Q: The target is a GntR C-terminal domain-containing protein from an Acidobacteriota bacterium.

Target sequence: MVTPISIPDIVELYEYRRILECFVVDKVAQSASHGQLEELATIVRPEEDPNAKLPDILAASSAFHLRLAELSANQRVENQLALVLCYVRRLDTICTQNVPGWIGHKEILSALRAHQAEAAKLVMARHIDLSRDKMLRLFGA

Starting binder: SDEEIIELILNLDVLLMLLAQAVRNNNEKATEYLLKIAEKFYAELKREIKESPDSENHESFVREAEKVREQIKRLREEWERKRREARSR

Computed backbone of the complex, before any changes:
Amino acid sequence: MVTPISIPDIVELYEYRRILECFVVDKVAQSASHGQLEELATIVRPEEDPNAKLPDILAASSAFHLRLAELSANQRVENQLALVLCYVRRLDTICTQNVPGWIGHKEILSALRAHQAEAAKLVMARHIDLSRDKMLRLFGA
Amino acid sequence: SDEEIIELILNLDVLLMLLAQAVRNNNEKATEYLLKIAEKFYAELKREIKESPDSENHESFVREAEKVREQIKRLREEWERKRREARSR
């Protein structure tokens, strides 16, 4: 997806991402094994390293979301999320603004470990909204 | 590698679209930030191209880097003109 993009297009991209990823975590909360959840925890472990470099943190984030998409067992959703997440990673490479009250992958994983599909969807939606706000804070007054 | 160079070019394409929008909207905070990141990414692009002289795509990469340089220059100049006009009002 290499196209001209505007701020309204970015907002729509994150809206699309939210729809797809909320579907994903709803499925994963119901179906994921303990081993699969531990794999997800391993994938994001670089985010806990205070010496981790940004490219490694962004790679870990992308891998976490892509693995969730794979575990949802919906190939069409997985393919679309691969495209969306590739673009999101470019935006995160460009924009490194901090967002107060960040909700990360640890909170998502906690809801998945509890097998709470509704909680997982709410936490994922908030995570994505905060990620969008990272871009919006750059362009806000 | 060619893959690293292509990724930098793609990142710069997105960045320059965002920069053009920031300039058009007179957004000083975003413009100054994006200009800084553009220079950083451009310097990395030049370094990666220089480190891949035997690439089959080397000449194409050099040409793309020159296009990126010209786009950054045009946007910087447009921004400086807009800042002058804003100060004159």
């Amino acid at each position: 997806m290499v196209t001209p993009i505007s701020i309204p297009d970015i907002v729509e991209l994150y809206e699309y991402r939210r729809i797809l990823e909320c579907f994903v975590v709803d499925k994963v909360a119901q179906s994921a094994s303990h081993g699969q959840l531990e794999e997800l925890a391993t994938i994001v472990r670089p985010e806990e390293d205070p010496n981790a470099k940004l490219p490694d943190i962004l790679a870990a984030s992308s891998a976490f979301h892509l693995r969730l998409a794979e575990l949802s067992a919906n190939q069409r959703v997985e393919n679309q999320l691969a495209l969306v997440l590739c673009y999101v990673r470019r935006l995160d490479t460009i924009c490194t603004q901090n967002v107060p009250g960040w909700i990360g992958h640890k909170e998502i994983l906690s809801a998945l470990r509890a097998h709470q599909a509704e909680a997982a969807k709410l936490v994922m939606a908030r995570h994505i909204d905060l990620s969008r706000d990272k871009m919006l804070r750059l362009f806000g007054a | 590698s060619d893959e690293e160079i292509i990724e930098l070019i793609l990142n710069l394409d997105v960045l320059l679209m965002l920069l053009a929008q920031a300039v058009r909207n007179n957004n000083e905070k975003a413009t100054e930030y994006l200009l800084k990141i553009a220079e950083k990414f451009y310097a990395e692009l030049k370094r990666e191209i220089k480190e891949s002289p035997d690439s089959e795509n080397h000449e194409s990469f050099v040409r793309e880097a020159e296009k990126v340089r010209e786009q950054i220059k045009r946007l910087r100049e447009e921004w400086e003109r807009k800042r002058r006009e804003a100060r004159s009002r």

A: All structures and binding outcomes here are computed predictions, not measurements.

Q: In the binder's first helix, Leu10 rests against target Arg90. True or false: Leu10Ser weakens predicted binding.

A: True. Serine only grazes Arg90, and binder Leu34 loses target Leu138. Reduced packing may be responsible. The starting design stays.

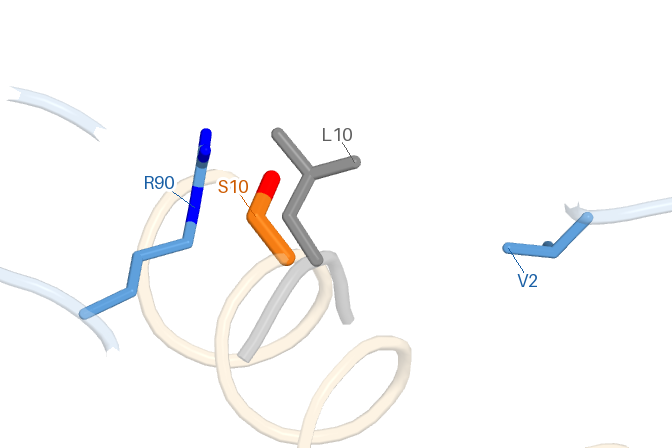
Leu10Ser near target Val2 and Arg90, with the old side chain gray, the new one orange and target residues blue. Each close-up shows one of several predicted models, with close polar atoms joined by dashes; the text goes by what most predictions agree on, which may be fewer bonds.

Q: Glu64, in the binder's third helix, has no lasting target contact. Is Glu64Lys a predicted gain or loss?

A: Seemingly neither. Lysine also stays clear of the target, probably why reversing the charge matters little. It is not kept.

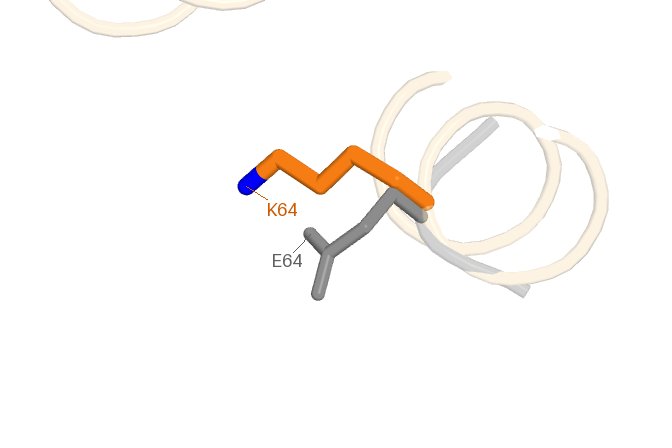
Glu64Lys, with no target residue close enough to draw.

Q: In the binder's second helix, Tyr33 hydrogen-bonds to target Ile94 and Thr96 and touches Cys95 and Leu138. Its neighbour Leu34 meets target Leu138 and Phe139. Is my colleague right to expect poorer binding from Tyr33Leu with Leu34Met?

A: Yes, far poorer in the prediction, with no reliable binding pose. Leucine cannot replace tyrosine's side-chain hydrogen bonds, a plausible cause, though Met34 may contribute. Both are dropped.

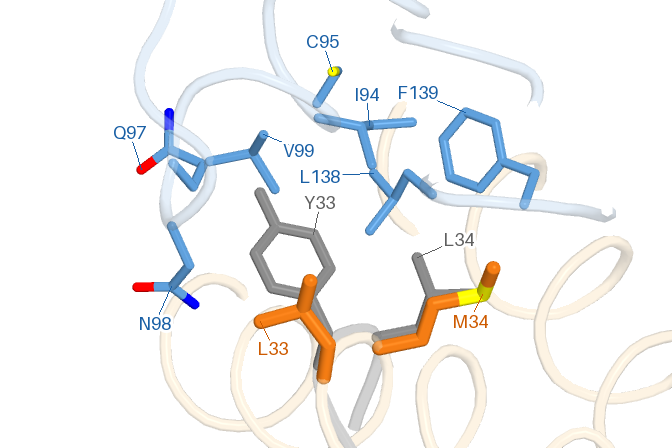
Tyr33Leu and Leu34Met near target Ile94, Cys95, Leu138 and Phe139.

Q: Binder Lys29 hydrogen-bonds to the backbone of target Arg137, while binder Arg87 has no stable contact. Is predicted binding gained or reduced by Lys29Arg with Arg87Glu?

A: Neither. Arginine, also long and positive, preserves the bond, and Glu87 finds no partner. The pair is not kept.

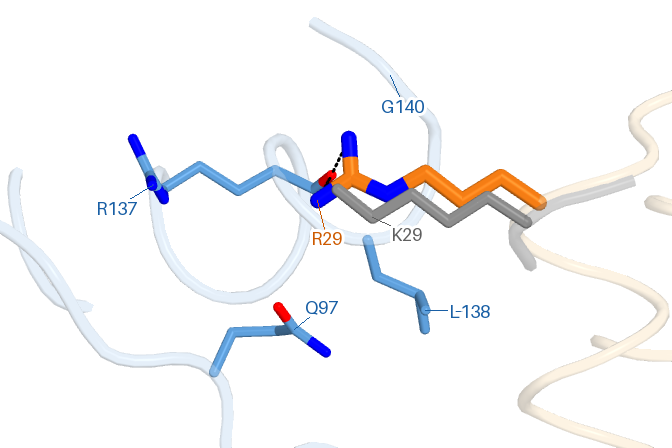
Lys29Arg near target Arg137 and Leu138.

Q: Asn27, in a binder loop, hydrogen-bonds to target Phe139's backbone, and binder Leu34 touches target Leu138 and Phe139. True or false: Asn27Ile with Leu34Gly costs predicted binding.

A: True, so both go. Ile27 trades the bond for contact with target Ala141, and Gly34 loses the leucine's packing. Either loss could matter, as could glycine loosening the helix.

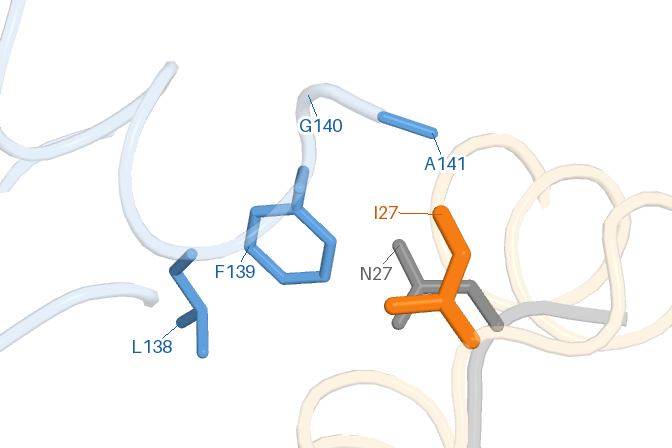
Asn27Ile near target Phe139 and Ala141.

Q: Leu18, in the binder's first helix, lies against target Ile94 and Phe139. Categorise Leu18Ala: predicted to enhance affinity, reduce it or leave it alone?

A: Predicted to reduce it sharply, and discarded. No convincing pose emerges. Alanine is probably too short to fill the space between these hydrophobic residues.

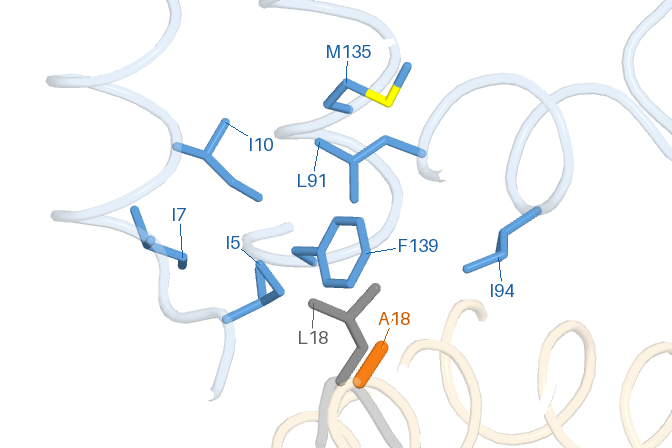
Leu18Ala near target Ile94, Met135 and Phe139.

Q: Glu7, early in that helix, forms a salt bridge with target Arg90. True or false: Glu7Asp makes a weaker predicted binder.

A: False, a stronger one, now the best design so far. Aspartate keeps the salt bridge. Its shorter chain may hold the charge more steadily, but the contacts alone don't explain the gain.

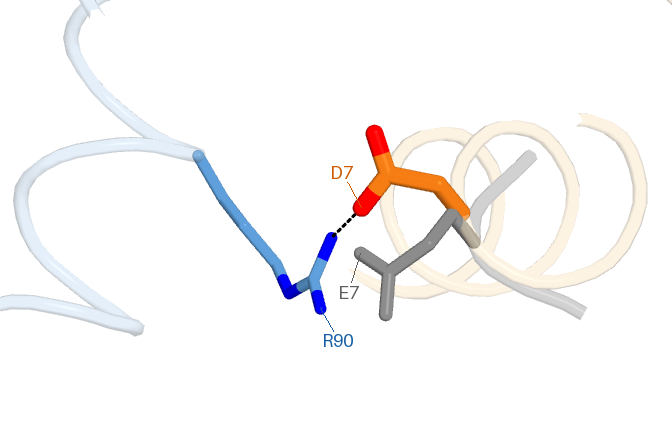
Glu7Asp beside target Arg90.

Q: Binder Leu15 touches target Ile94. Is Leu15Phe a predicted gain or loss against the best design so far?

A: Seemingly a large loss, so leucine stays. The ring reaches target Thr93 as well as Ile94, but binder Val14 shifts from Ile94 to Arg90, and binder Lys29 and Tyr33 lose backbone bonds to target Arg137 and Thr96. The extra bulk probably displaces the binder.

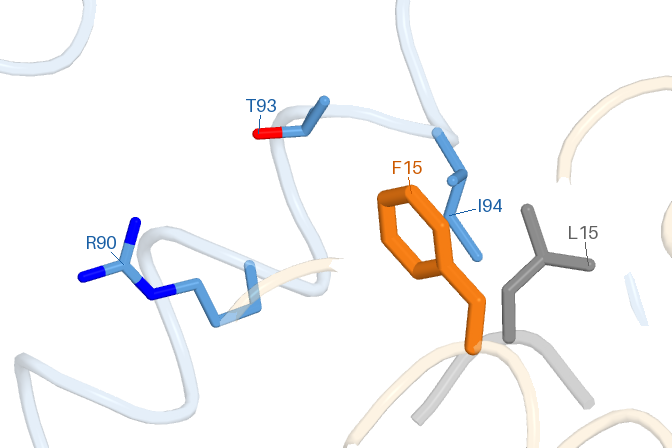
Leu15Phe near target Arg90, Thr93 and Ile94.

Q: The next round pairs Leu15Phe, beside target Ile94, with Ala30Val, where the binder's alanine meets target Leu138 and Phe139. My colleague expects poorer binding. Is that the prediction?

A: Yes, much poorer, and neither is kept. Val30 touches only Phe139, and binder Gln21 and Asn27 lose hydrogen bonds to the target. Phe15 was already costly alone, so valine's share is unclear.

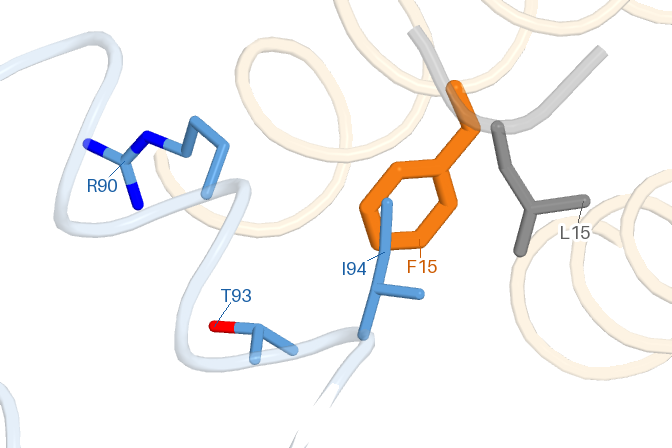
Leu15Phe near target Arg90, Thr93 and Ile94.

Q: Binder Asp7 pairs with target Arg90, and binder Tyr33 bonds to the backbone of target Ile94 and Thr96. Is predicted binding gained or reduced by Asp7Pro with Tyr33Asn?

A: Greatly reduced, with no dependable pose, so both are dropped. Proline removes the charge, and asparagine lacks the ring's reach and surface. Either could be responsible.

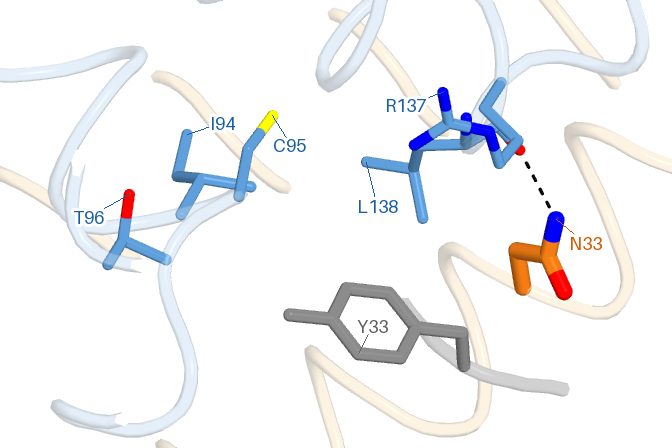
Tyr33Asn near target Ile94, Thr96 and Leu138.

Q: Phe41, in the binder's second helix, covers target Thr93 and Ile94. True or false: Phe41Val costs predicted binding.

A: True, heavily, so phenylalanine stays. Valine holds no contact there, and binder Val14, Tyr33 and Leu34 lose contacts too. The ring likely braces the wider interface.

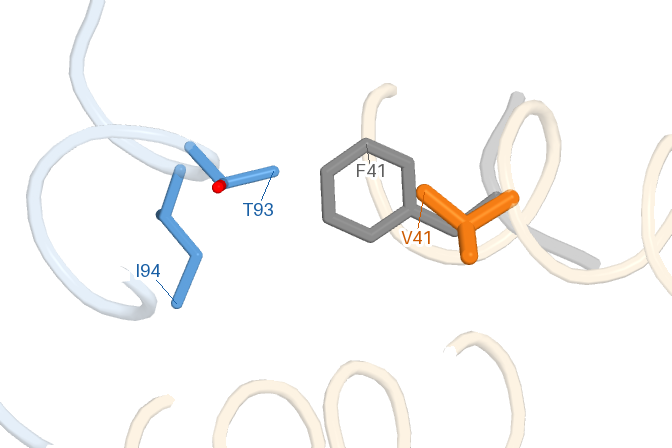
Phe41Val near target Thr93 and Ile94.

Q: Binder Leu10 leans on target Arg90, while binder Leu16 has no persistent contact. Categorise the predicted effect on affinity of Leu10Gly with Leu16Phe.

A: Enhancing, by prediction, making this the best design so far. Gly10 hardly meets Arg90, Phe16 has no regular partner, and binder Val14 gains contact with Arg90. Since serine at position 10 was unfavorable, smallness alone is no explanation, and neither substitution can be credited separately.

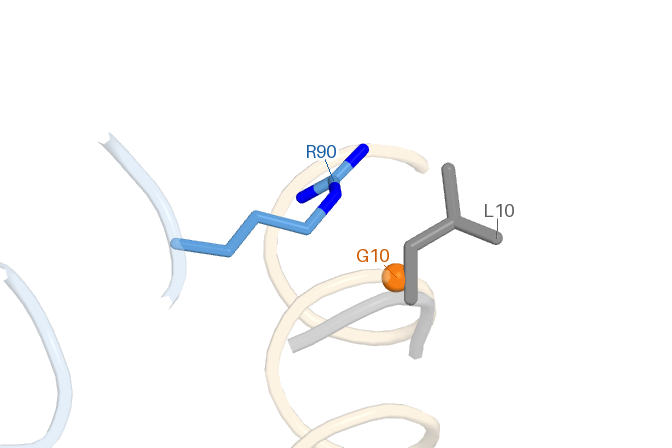
Leu10Gly near target Arg90.

Q: Binder Tyr33 still bonds to the backbone of target Ile94 and Thr96, and binder Phe41 covers target Thr93 and Ile94. True or false: Tyr33Phe with Phe41Trp weakens predicted binding.

A: True, and both are dropped. Trp41 keeps those partners. Phe33 touches target Gln97, Asn98 and Leu138 but loses the hydrogen bonds, and binder Lys29 loses its bond to target Arg137. The missing hydroxyl is a likely cause, though tryptophan's bulk could contribute.

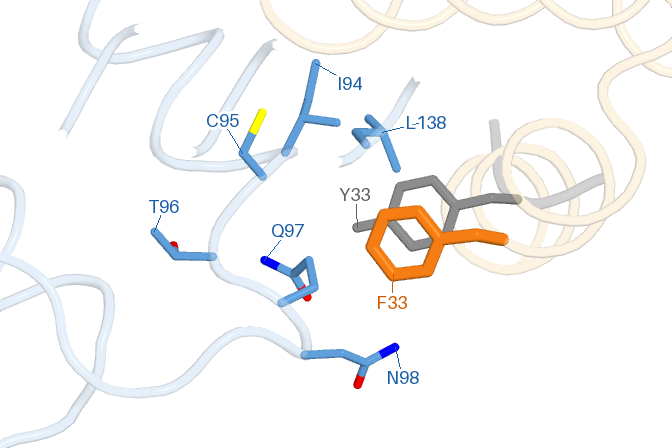
Tyr33Phe near target Ile94, Thr96, Gln97, Asn98 and Leu138.

Q: Binder Lys29 bonds to target Arg137's backbone. Is Lys29Arg alone a predicted gain or loss?

A: Seemingly a wash. The bond persists, suggesting either donor serves. Lysine stays.

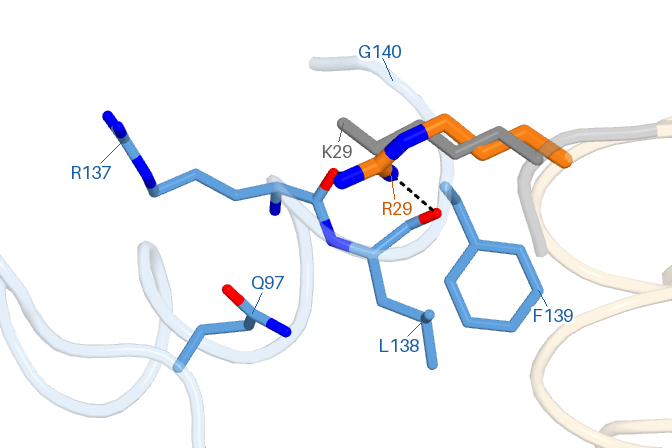
Lys29Arg near target Arg137 and Leu138.

Q: Binder Asp7 holds target Arg90 through a salt bridge and a backbone hydrogen bond, and binder Phe41 lies over target Thr93 and Ile94. Is my colleague right to expect poorer binding from Asp7Pro with Phe41His?

A: Yes, it is predicted to be far poorer, with no trustworthy pose. Proline cannot form the salt bridge, and histidine is smaller and more polar than phenylalanine. Their effects can't be separated, and neither is kept.

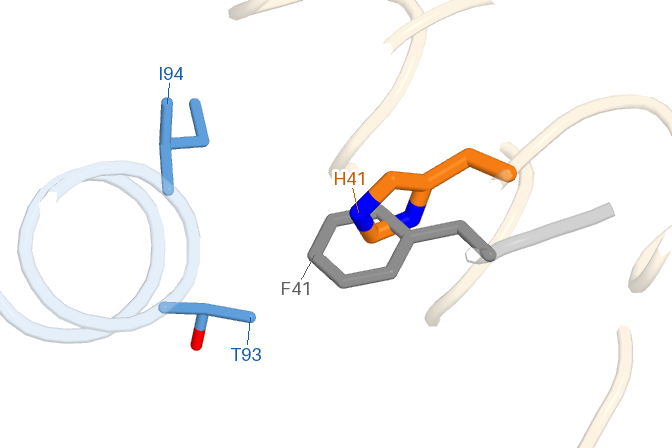
Phe41His near target Thr93 and Ile94.

Q: Gln21, in the binder's first helix, touches target Ser6, and Ile37, in its second, just brushes target Ile94. Is predicted binding gained or reduced by Gln21Tyr with Ile37Val?

A: Gained, and both are kept. Tyr21 spreads across target Pro4, Ile5, Ser6, Ile7 and Phe139, while Val37 remains marginal. Binder Phe16 now meets target Val2, binder Leu18 meets target Ile5, and binder Met17 pairs backbones with Ile5. The ring plausibly secures the target's N-terminal stretch, though no round isolates it.

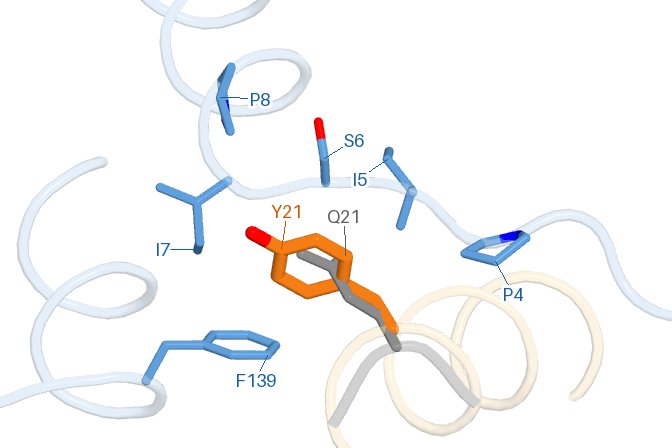
Gln21Tyr near target Pro4, Ile5, Ser6, Ile7 and Phe139.

Q: Which design is best overall?

A: That last one, carrying Glu7Asp, Leu10Gly, Leu16Phe, Gln21Tyr and Ile37Val. It is predicted to bind far better than the start, with a confidently modelled interface.

Final binder: SDEEIIDLIGNLDVLFMLLAYAVRNNNEKATEYLLKVAEKFYAELKREIKESPDSENHESFVREAEKVREQIKRLREEWERKRREARSR

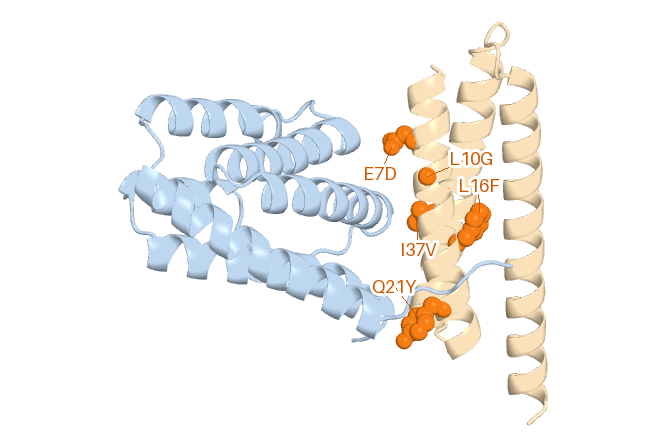
The final complex, with the target pale blue, the binder pale orange and side chains that differ from the start as orange spheres.

Q: What does this target want from a binder?

A: The predictions favor well-fitted hydrophobic side chains around target Ile94, Leu138 and Phe139: leucine at binder positions 15 and 18 and phenylalanine at 41, supported by Val14, Ala30 and Leu34. They favor aspartate at 7 for target Arg90, and binder Tyr33, Asn27 and lysine or arginine at 29 for bonding to the target's backbone. Binder Tyr21 and Phe16 cover the target's N-terminal stretch, although each arrived with another substitution.

They disfavor shrinking binder Leu18 or Phe41, enlarging Leu15 to phenylalanine, and serine at 10. Every variant replacing Tyr33 or putting proline at 7 also fares worse, though always alongside a second change.